# A nanobody against a Xanthomonadales carboxymuconolactone decarboxylase family protein

The binder, a nanobody, covered a largely helical surface of its target, a carboxymuconolactone decarboxylase family protein from Xanthomonadales. Leucine, phenylalanine and alanine gave this surface a nonpolar middle, bordered by glutamates and arginines. All structures and effects on binding were computed, not measured.

Target sequence: MSTTTTNPFHATAAHVEQMRQVALYTNGALSARIKVLAALLWSVSVRCEPCVAHYARKAVELGASREELAEMLAIAPTMGGCVGETWALKAFAAVRGVAPSNDQLEETCCASTGGNFDPSTYK

Starting binder: QVQLVESGGGLVQAGGSLRLSCAASGSISRLNEMGWYRQAPGKERELVAAITSHGIINYADSVKGRFTISRDNAKNTVYLQMNSLKPEDTAVYYCNFWQIVISPEGTKYEEYWGKGTPVTVSS

This is the structural model for those sequences.
């Protein structure tokens, strides 16, 4: 009698965050920054607005430059045309007011400038 | 290169209205957003309203229902109609423009700011 059952319906949504820590936020063959940029692009393609906002901000917290964001997000209009343009714009707009984390990629980006925008420090 | 020309602003009594405009000229990409930020003395600059080239609008909660942003894509000009003004709306208002440029030389992010337009709302 087979007795061991792993039932995905008993796995809680709480496990999703653990999977993000392993798959997205841990450096491996790809840096966490690149993997979060890929998660952002995926979020754009599935049109999940909360996901887009979350991963756009996370990418900046992990040190993604505006140029890196633009380059990754340019894939969306390339693959999806006008709808891709719309969602790339929404994703880029989501990082308004998130302070870039220059030269501090290995440290926390919970600094006091998070959530505030100051053009004099924006590059 | 993109140049921004701001107009409007000034002094108005509480409950009054003002209209700001900002015209962008130069090399303008299909992938852009125009909008307004404001900064009161002793406070950090904050988003007021923004509108993408695709017509997606965002407002700060503090101005919803009182302010209306619109754009004329033929003139690359954004307008901010500010109604029911309060003393708390007193600030310098800055036009903001950003774009993503996709070209054979690569993908670039560009951002421009206006000089700022003072708005004073007296009680």
């Amino acid at each position: 009698m087979s007795t061991t059952t792993t039932n995905p319906f008993h796995a809680t949504a709480a496990h999703v965050e653990q999977m993000r820590q392993v798959a997205l936020y841990t450096n491996g063959a790809l840096s966490a920054r690149i993997k979060v940029l890929a998660a952002l692009l995926w979020s754009v393609s599935v049109r999940c607005e909360p996901c887009v906002a979350h991963y756009a901000r996370k990418a900046v917290e992990l040190g993604a430059s505006r140029e890196e964001l633009a380059e990754m997000l340019a894939i969306a209009p390339t693959m999806g045309g006008c709808v891709g343009e719309t969602w790339a714009l929404k994703a880029f707009a989501a990082v308004r007011g998130v302070a870039p984390s220059n030269d501090q990629l290995e440290e926390t980006c919970c600094a006091s400038t998070g959530g505030n925008f100051d053009p004099s420090t924006y590059k | 290169q993109v140049q921004l020309v701001e107009s409007g602003g000034g002094l108005v009594q509480a409950g009054g209205s003002l209209r700001l405009s900002c015209a962008a000229s130069g090399s303008i990409s299909r992938l852009n957003e125009m909008g307004w930020y404001r900064q009161a003395p002793g406070k950090e600059r904050e988003l007021v309203a923004a509108i993408t080239s695709h017509g997606i609008i965002n407002y700060a909660d503090s101005v919803k229902g009182r302010f209306t942003i619109s754009r004329d894509n033929a003139k690359n000009t954004v307008y901010l109609q500010m109604n029911s003004l309060k003393p708390e709306d007193t600030a310098v208002y800055y036009c903001n423009f950003w774009q993503i440029v996709i070209s054979p030389e690569g993908t670039k992010y560009e951002e421009y700011w206006g000089k700022g337009t003072p708005v004073t709302v007296s009680s």

Numbering ran sequentially along each chain, without an antibody scheme.

## The flanks of the helical face

The first variant combined N32Y, E33Q, Y109R and E111Q, and was expected to be a much weaker binder than the start. Binder E33 had formed a salt bridge with target R96, and binder Y109 had rested on target R66 and F92. Removing acids and adding a positive charge near two arginines may have been unfavorable, but the variant could not be placed reliably.

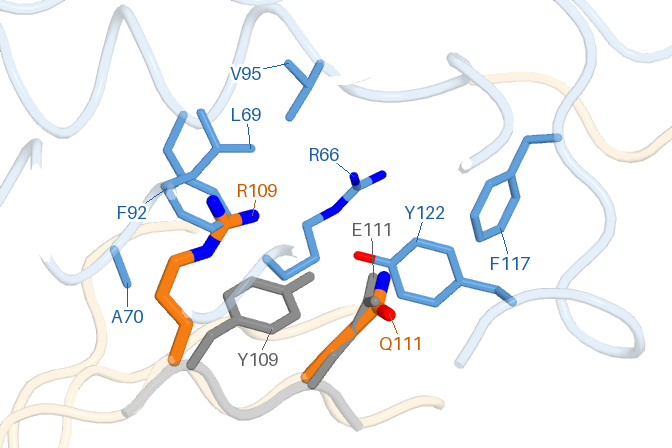
Y109R and E111Q overlaid on the earlier pose near target R66, F92 and Y122, with old side chains gray, new ones orange and target residues blue. These views use one predicted model apiece and draw its polar contacts as dashes; the discussion ignores those that don't recur across predictions.

With G55E and T107V, predicted affinity rose, making this variant the running best. The pose shifted, and binder position 55 still had no stable partner. Binder V107 lay against target A70, E71 and A74, as threonine had. A methyl in place of a hydroxyl plausibly suited those alanines, although neither replacement was tested alone.

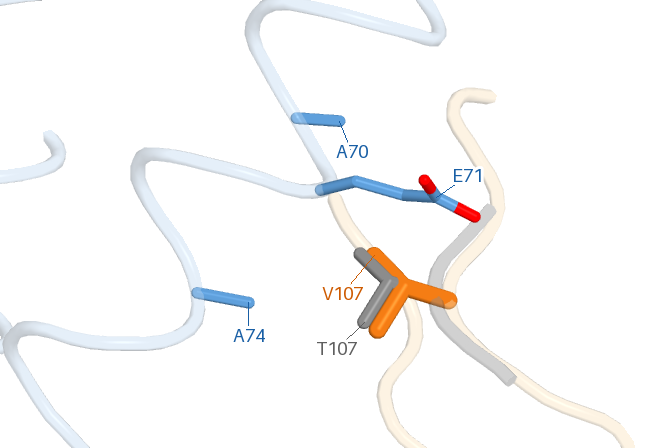
T107V beside target A70, E71 and A74, with the old binder overlaid on the new pose.

## CDR1, CDR2 and the surface from target E85 to N102

N58A alone was predicted to be advantageous and was carried forward. The binder gave up a hydrogen bond to target R96, and the alanine only grazed target R96, V98, A99 and S101. However, the pose shifted and binder I57 gained a main-chain hydrogen bond with target S101. The smaller side chain may have let the two backbones meet.

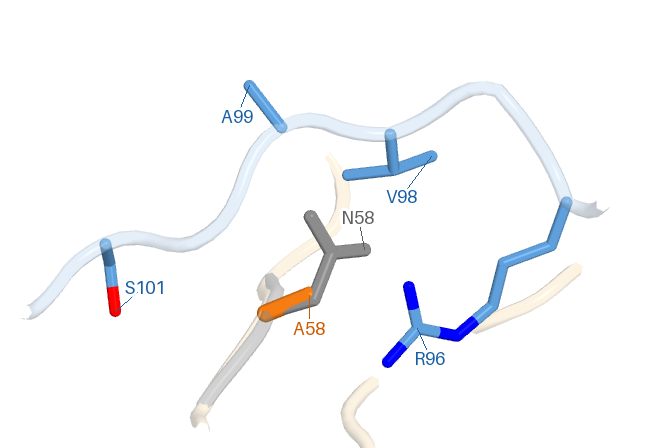
N58A near target R96, V98, A99 and S101, with the old binder overlaid on the new pose.

The pair R30P and S53N was inferior by the score and was dropped. Proline still touched target E85 but could not form arginine's salt bridge, while binder position 53 went on brushing target L89. The pose moved, bringing some new packing but breaking the backbone bond to target S101. Either lost polar contact could have mattered.

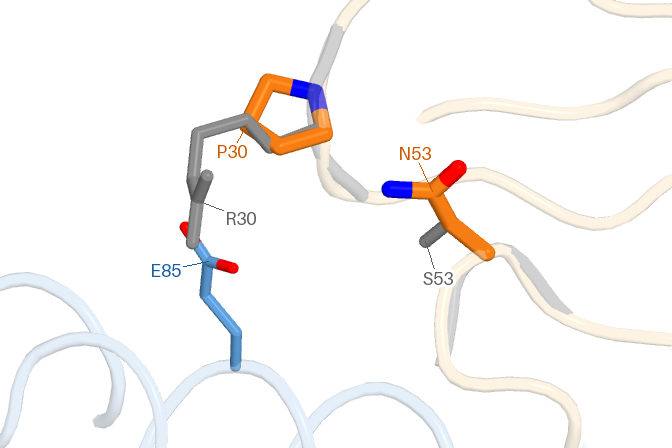
R30P and S53N with target E85, the old binder overlaid on the new pose.

L31Y, A58Y, Y59T and Y109E together were predicted to be severely damaging. No dependable pose emerged, so only the old contacts offered clues. Tyrosines might have crowded target E85 and L89, where binder L31 had sat, or the target loop beside binder A58. Glutamate also removed the ring that had met target F92.

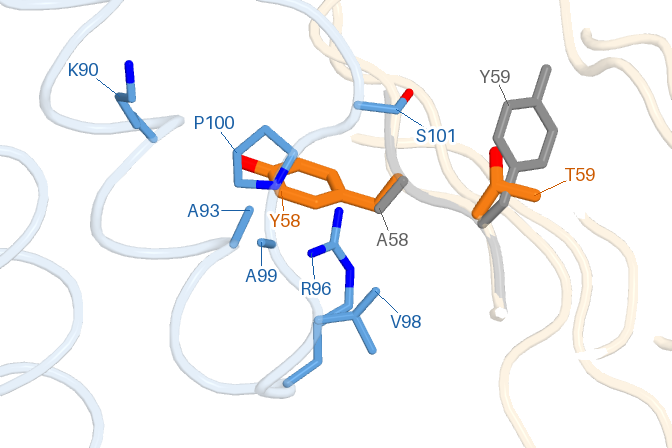
A58Y and Y59T overlaid on the earlier pose near target R96 and V98 through S101.

For R30Y with L31R, predicted affinity fell sharply. The salt bridge to target E85 passed from binder position 30 to 31, and the tyrosine made little contact. Position 31 no longer covered target L89, and binder H54 lost its hydrogen bonds to target E85 and T86. Keeping a charge pair apparently did not compensate for disturbing its surroundings.

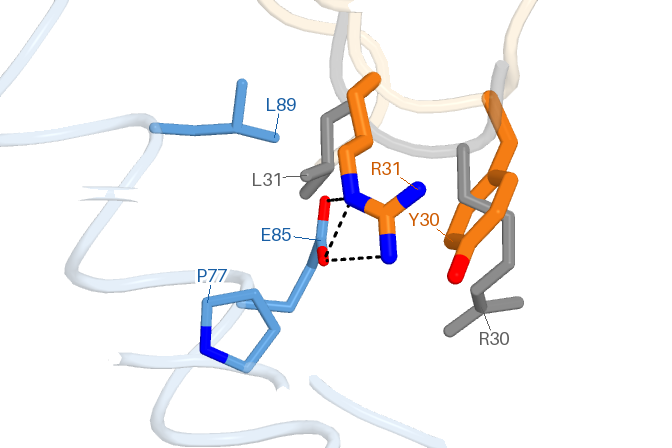
L31R and R30Y beside target P77, E85 and L89.

A variant carrying R30K, S53F, I57P and I100V was expected to be a weaker binder. Lysine reached target E85 without a salt bridge. Proline, which has no backbone amide hydrogen, lost the bonds from binder position 57 to target S101 and N102, and binder H54 lost its bond to target T86. These seemed likelier causes than binder F53 or V100, which kept their predecessors' contacts.

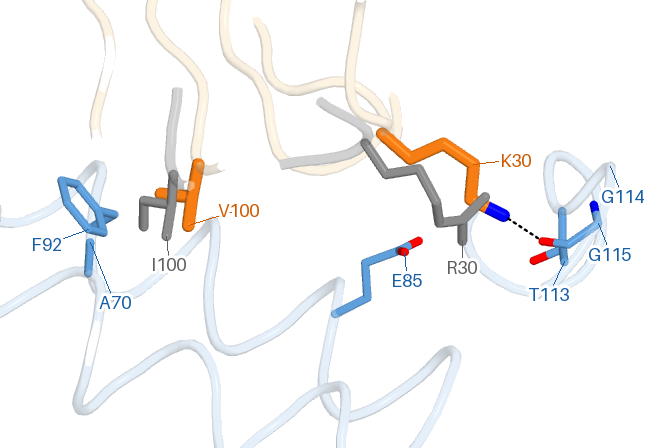
R30K and I100V with target A70, E85 and F92.

R30Y, N32I, Y59S and I102N gave a variant far inferior by the score. Its placement was too uncertain to interpret. It had lost the arginine that paired with target E85 and put a polar amide where binder I102 had covered target A74, both plausible costs.

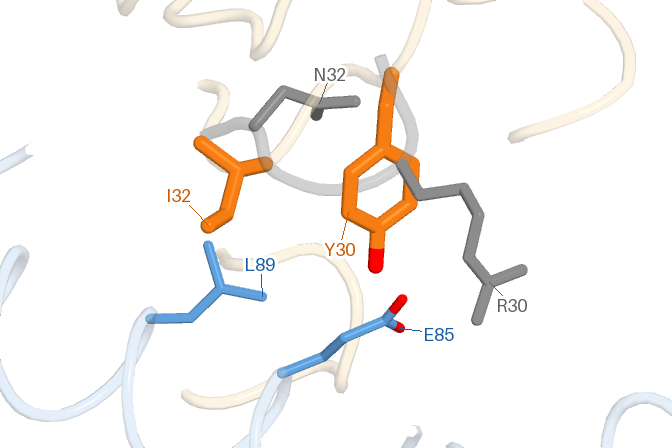
R30Y and N32I overlaid on the earlier pose near target E85 and L89.

On its own, I57K was predicted to be damaging. Lysine preserved the backbone pairing with target S101 but lost the packing and hydrogen bond to target N102. In this setting, branched isoleucine seemed to hold the loop better than flexible lysine.

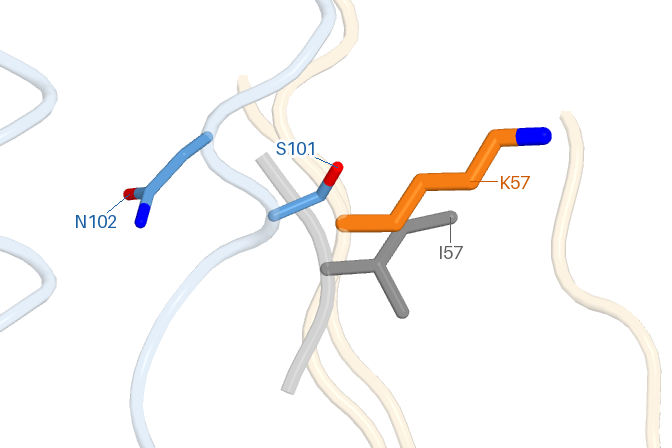
I57K beside target S101 and N102.

## Target R96 and its neighbors

Predicted affinity also fell with the single CDR3 replacement W98E. Tryptophan had covered target L89 and F92. In a shifted pose, glutamate still touched F92 and formed salt bridges with target R66 and R96, while binder Y37 gained a hydrogen bond to the latter. These polar gains apparently did not repay the loss of a large nonpolar surface.

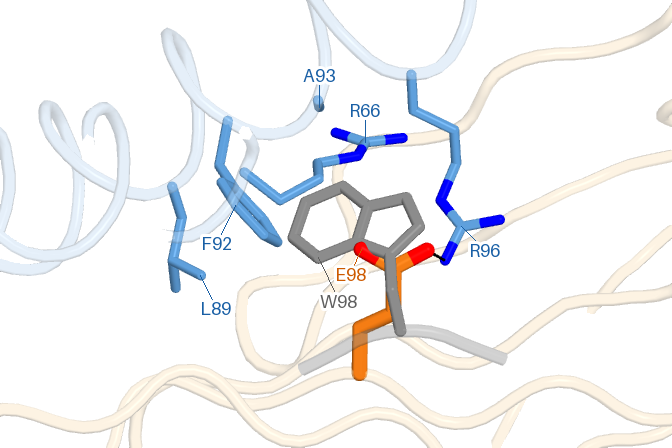
W98E among target R66, L89, F92 and R96.

The combination of E33I, G35W, I56S and I57K was superior by the score and became the running best. In CDR1, binder position 33 traded its salt bridge for packing against target L89, F92 and A93. Binder W35 reached target A93, R96 and V98, where glycine had offered no lasting contact. As the pose shifted, binder S56 hydrogen-bonded to target N102, binder Y37 bonded to target R96, and binder W98 left target L89. Broader nonpolar coverage may have outweighed the cost seen with I57K alone, or serine may have replaced the lost hold on N102.

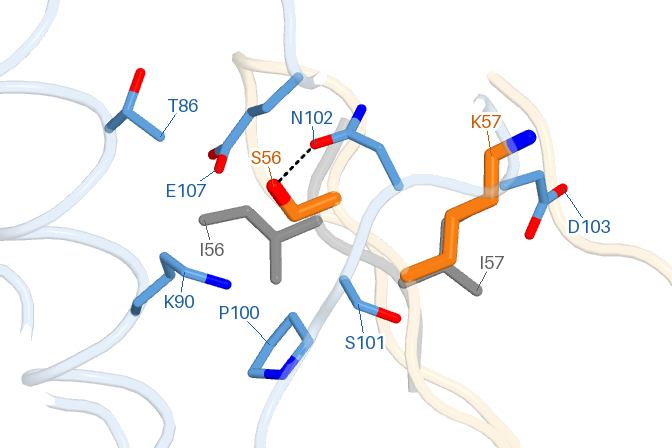
I56S and I57K near target P100, S101 and N102.

Adding L31M, S56A, Y59D and W98E produced what was expected to be a stronger binder, and all four were kept. Binder M31 lay against target P77 and E85, A56 stayed on target P100 and S101 without serine's hydrogen bond, and D59 had no consistent partner. Binder E98 exchanged tryptophan's packing for a salt bridge with target R96. With binder I33 and W35 now covering the nonpolar patch, position 98 may have been free to carry a charge, though its own contribution was not isolated.

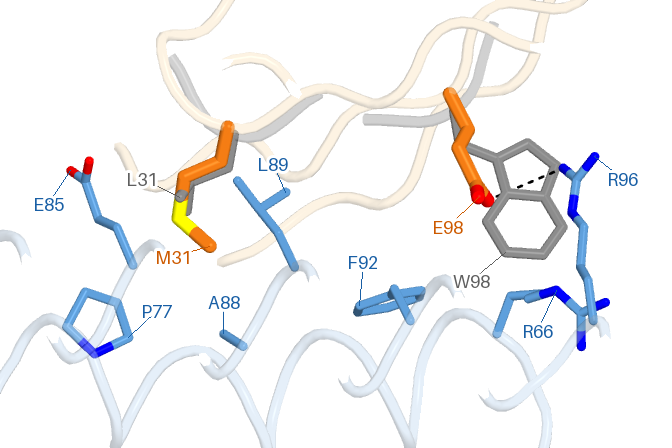
W98E and L31M with target P77, E85, F92 and R96.

E111Q was predicted to be tolerated, with no clear gain, so the running best kept glutamate. The salt bridge from this CDR3 position to target R96 became a hydrogen bond, and binder L47 picked up target V98. A neutral partner probably sufficed because binder E98 already paired with that arginine.

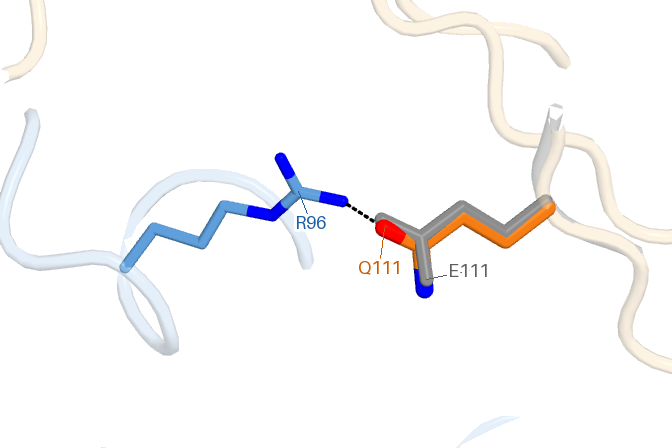
E111Q beside target R96.

## The target loop and the charged rim

Predicted affinity dropped with M31L, A56D, K57R and A58N. Binder L31 returned to target L89, D56 formed a salt bridge with target K90, R57 kept the backbone pairing, and N58 bonded to the backbone of target S101. Binder positions 52 and 56 both lost target P100. The contacts gave no clear explanation, although the result agreed with the earlier preference for alanine at position 58.

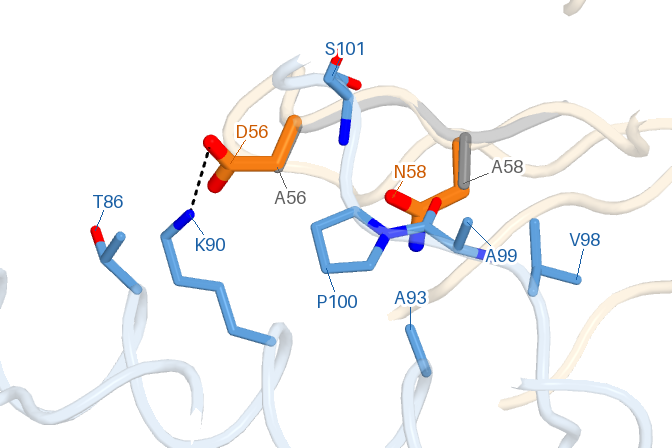
A58N and A56D near target K90, P100 and S101, with the old binder overlaid on the new pose.

R30T, N96R, E98R and Y109N were jointly predicted to be highly damaging. Binder N96 and E98 had both engaged target R96, so arginines there probably repelled it. The side chains that had met target E85 and lain across target R66 and F92 were also replaced. Without a trustworthy pose, these causes could not be separated.

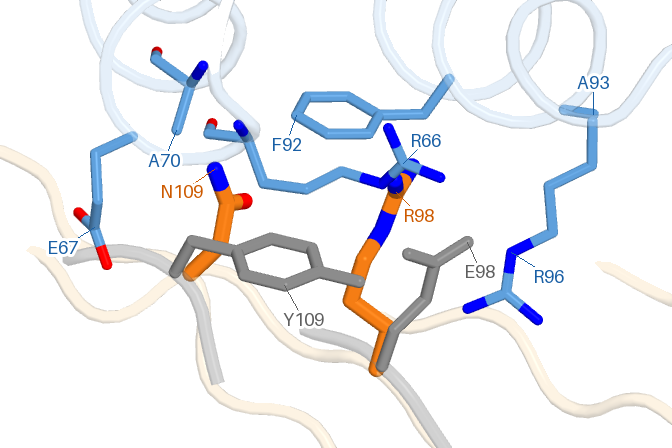
Y109N and E98R overlaid on the earlier pose near target R66, F92 and R96.

K57R with K108R left predicted affinity about level, and neither was adopted. Binder R57 kept the bond to target S101, which used only backbone atoms, and binder position 108 remained without a stable contact. Binder H54 lost its hydrogen bond to target T86 while binder M31 gained target L89, suggesting that this one bond was not indispensable.

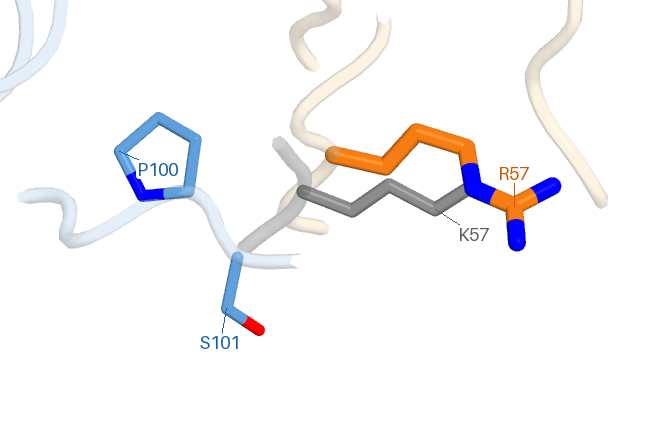
K57R beside target P100 and S101.

## The whole interface

The overall best design carried L31M, E33I, G35W, G55E, I56A, I57K, N58A, Y59D, W98E and T107V, and was expected to be a much stronger binder than the start.

Final binder: QVQLVESGGGLVQAGGSLRLSCAASGSISRMNIMWWYRQAPGKERELVAAITSHEAKADADSVKGRFTISRDNAKNTVYLQMNSLKPEDTAVYYCNFEQIVISPEGVKYEEYWGKGTPVTVSS

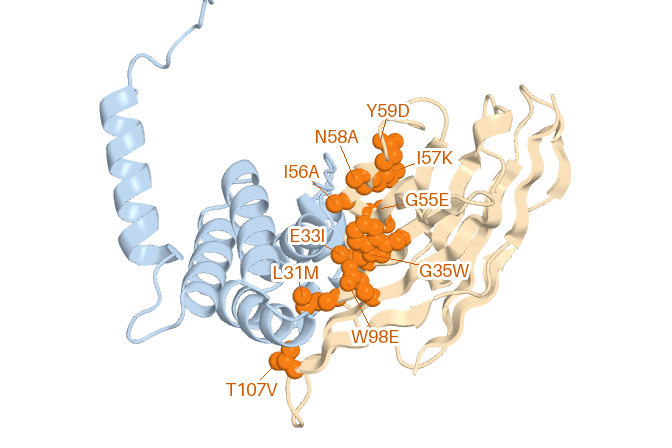
The final complex, with the target pale blue, the binder pale orange and side chains that differ from the start as orange spheres.

The predictions favored nonpolar coverage of the target helices. Binder I33 and W35 covered the patch around target L89, F92 and A93, binder I100, I102 and V107 covered target A70 and A74, and the ring of binder Y109 met target R66 and F92. Along the target loop, the favored design had small side chains at binder positions 56 and 58, flanking a backbone bond to target S101.

Polar partners completed the site. Binder R30 and H54 engaged target E85, and every variant that replaced R30 fared worse, though always with other replacements present. Binder Y37, N96, E98 and E111 surrounded target R96, with glutamine serving about equally at 111.

The predictions disfavored an acid at binder position 98 before other residues covered the nonpolar patch. On the less direct evidence of combined replacements, they also argued against proline at 57, bulk at 58, loss of the ring at 109, and positive charges facing the target's arginines.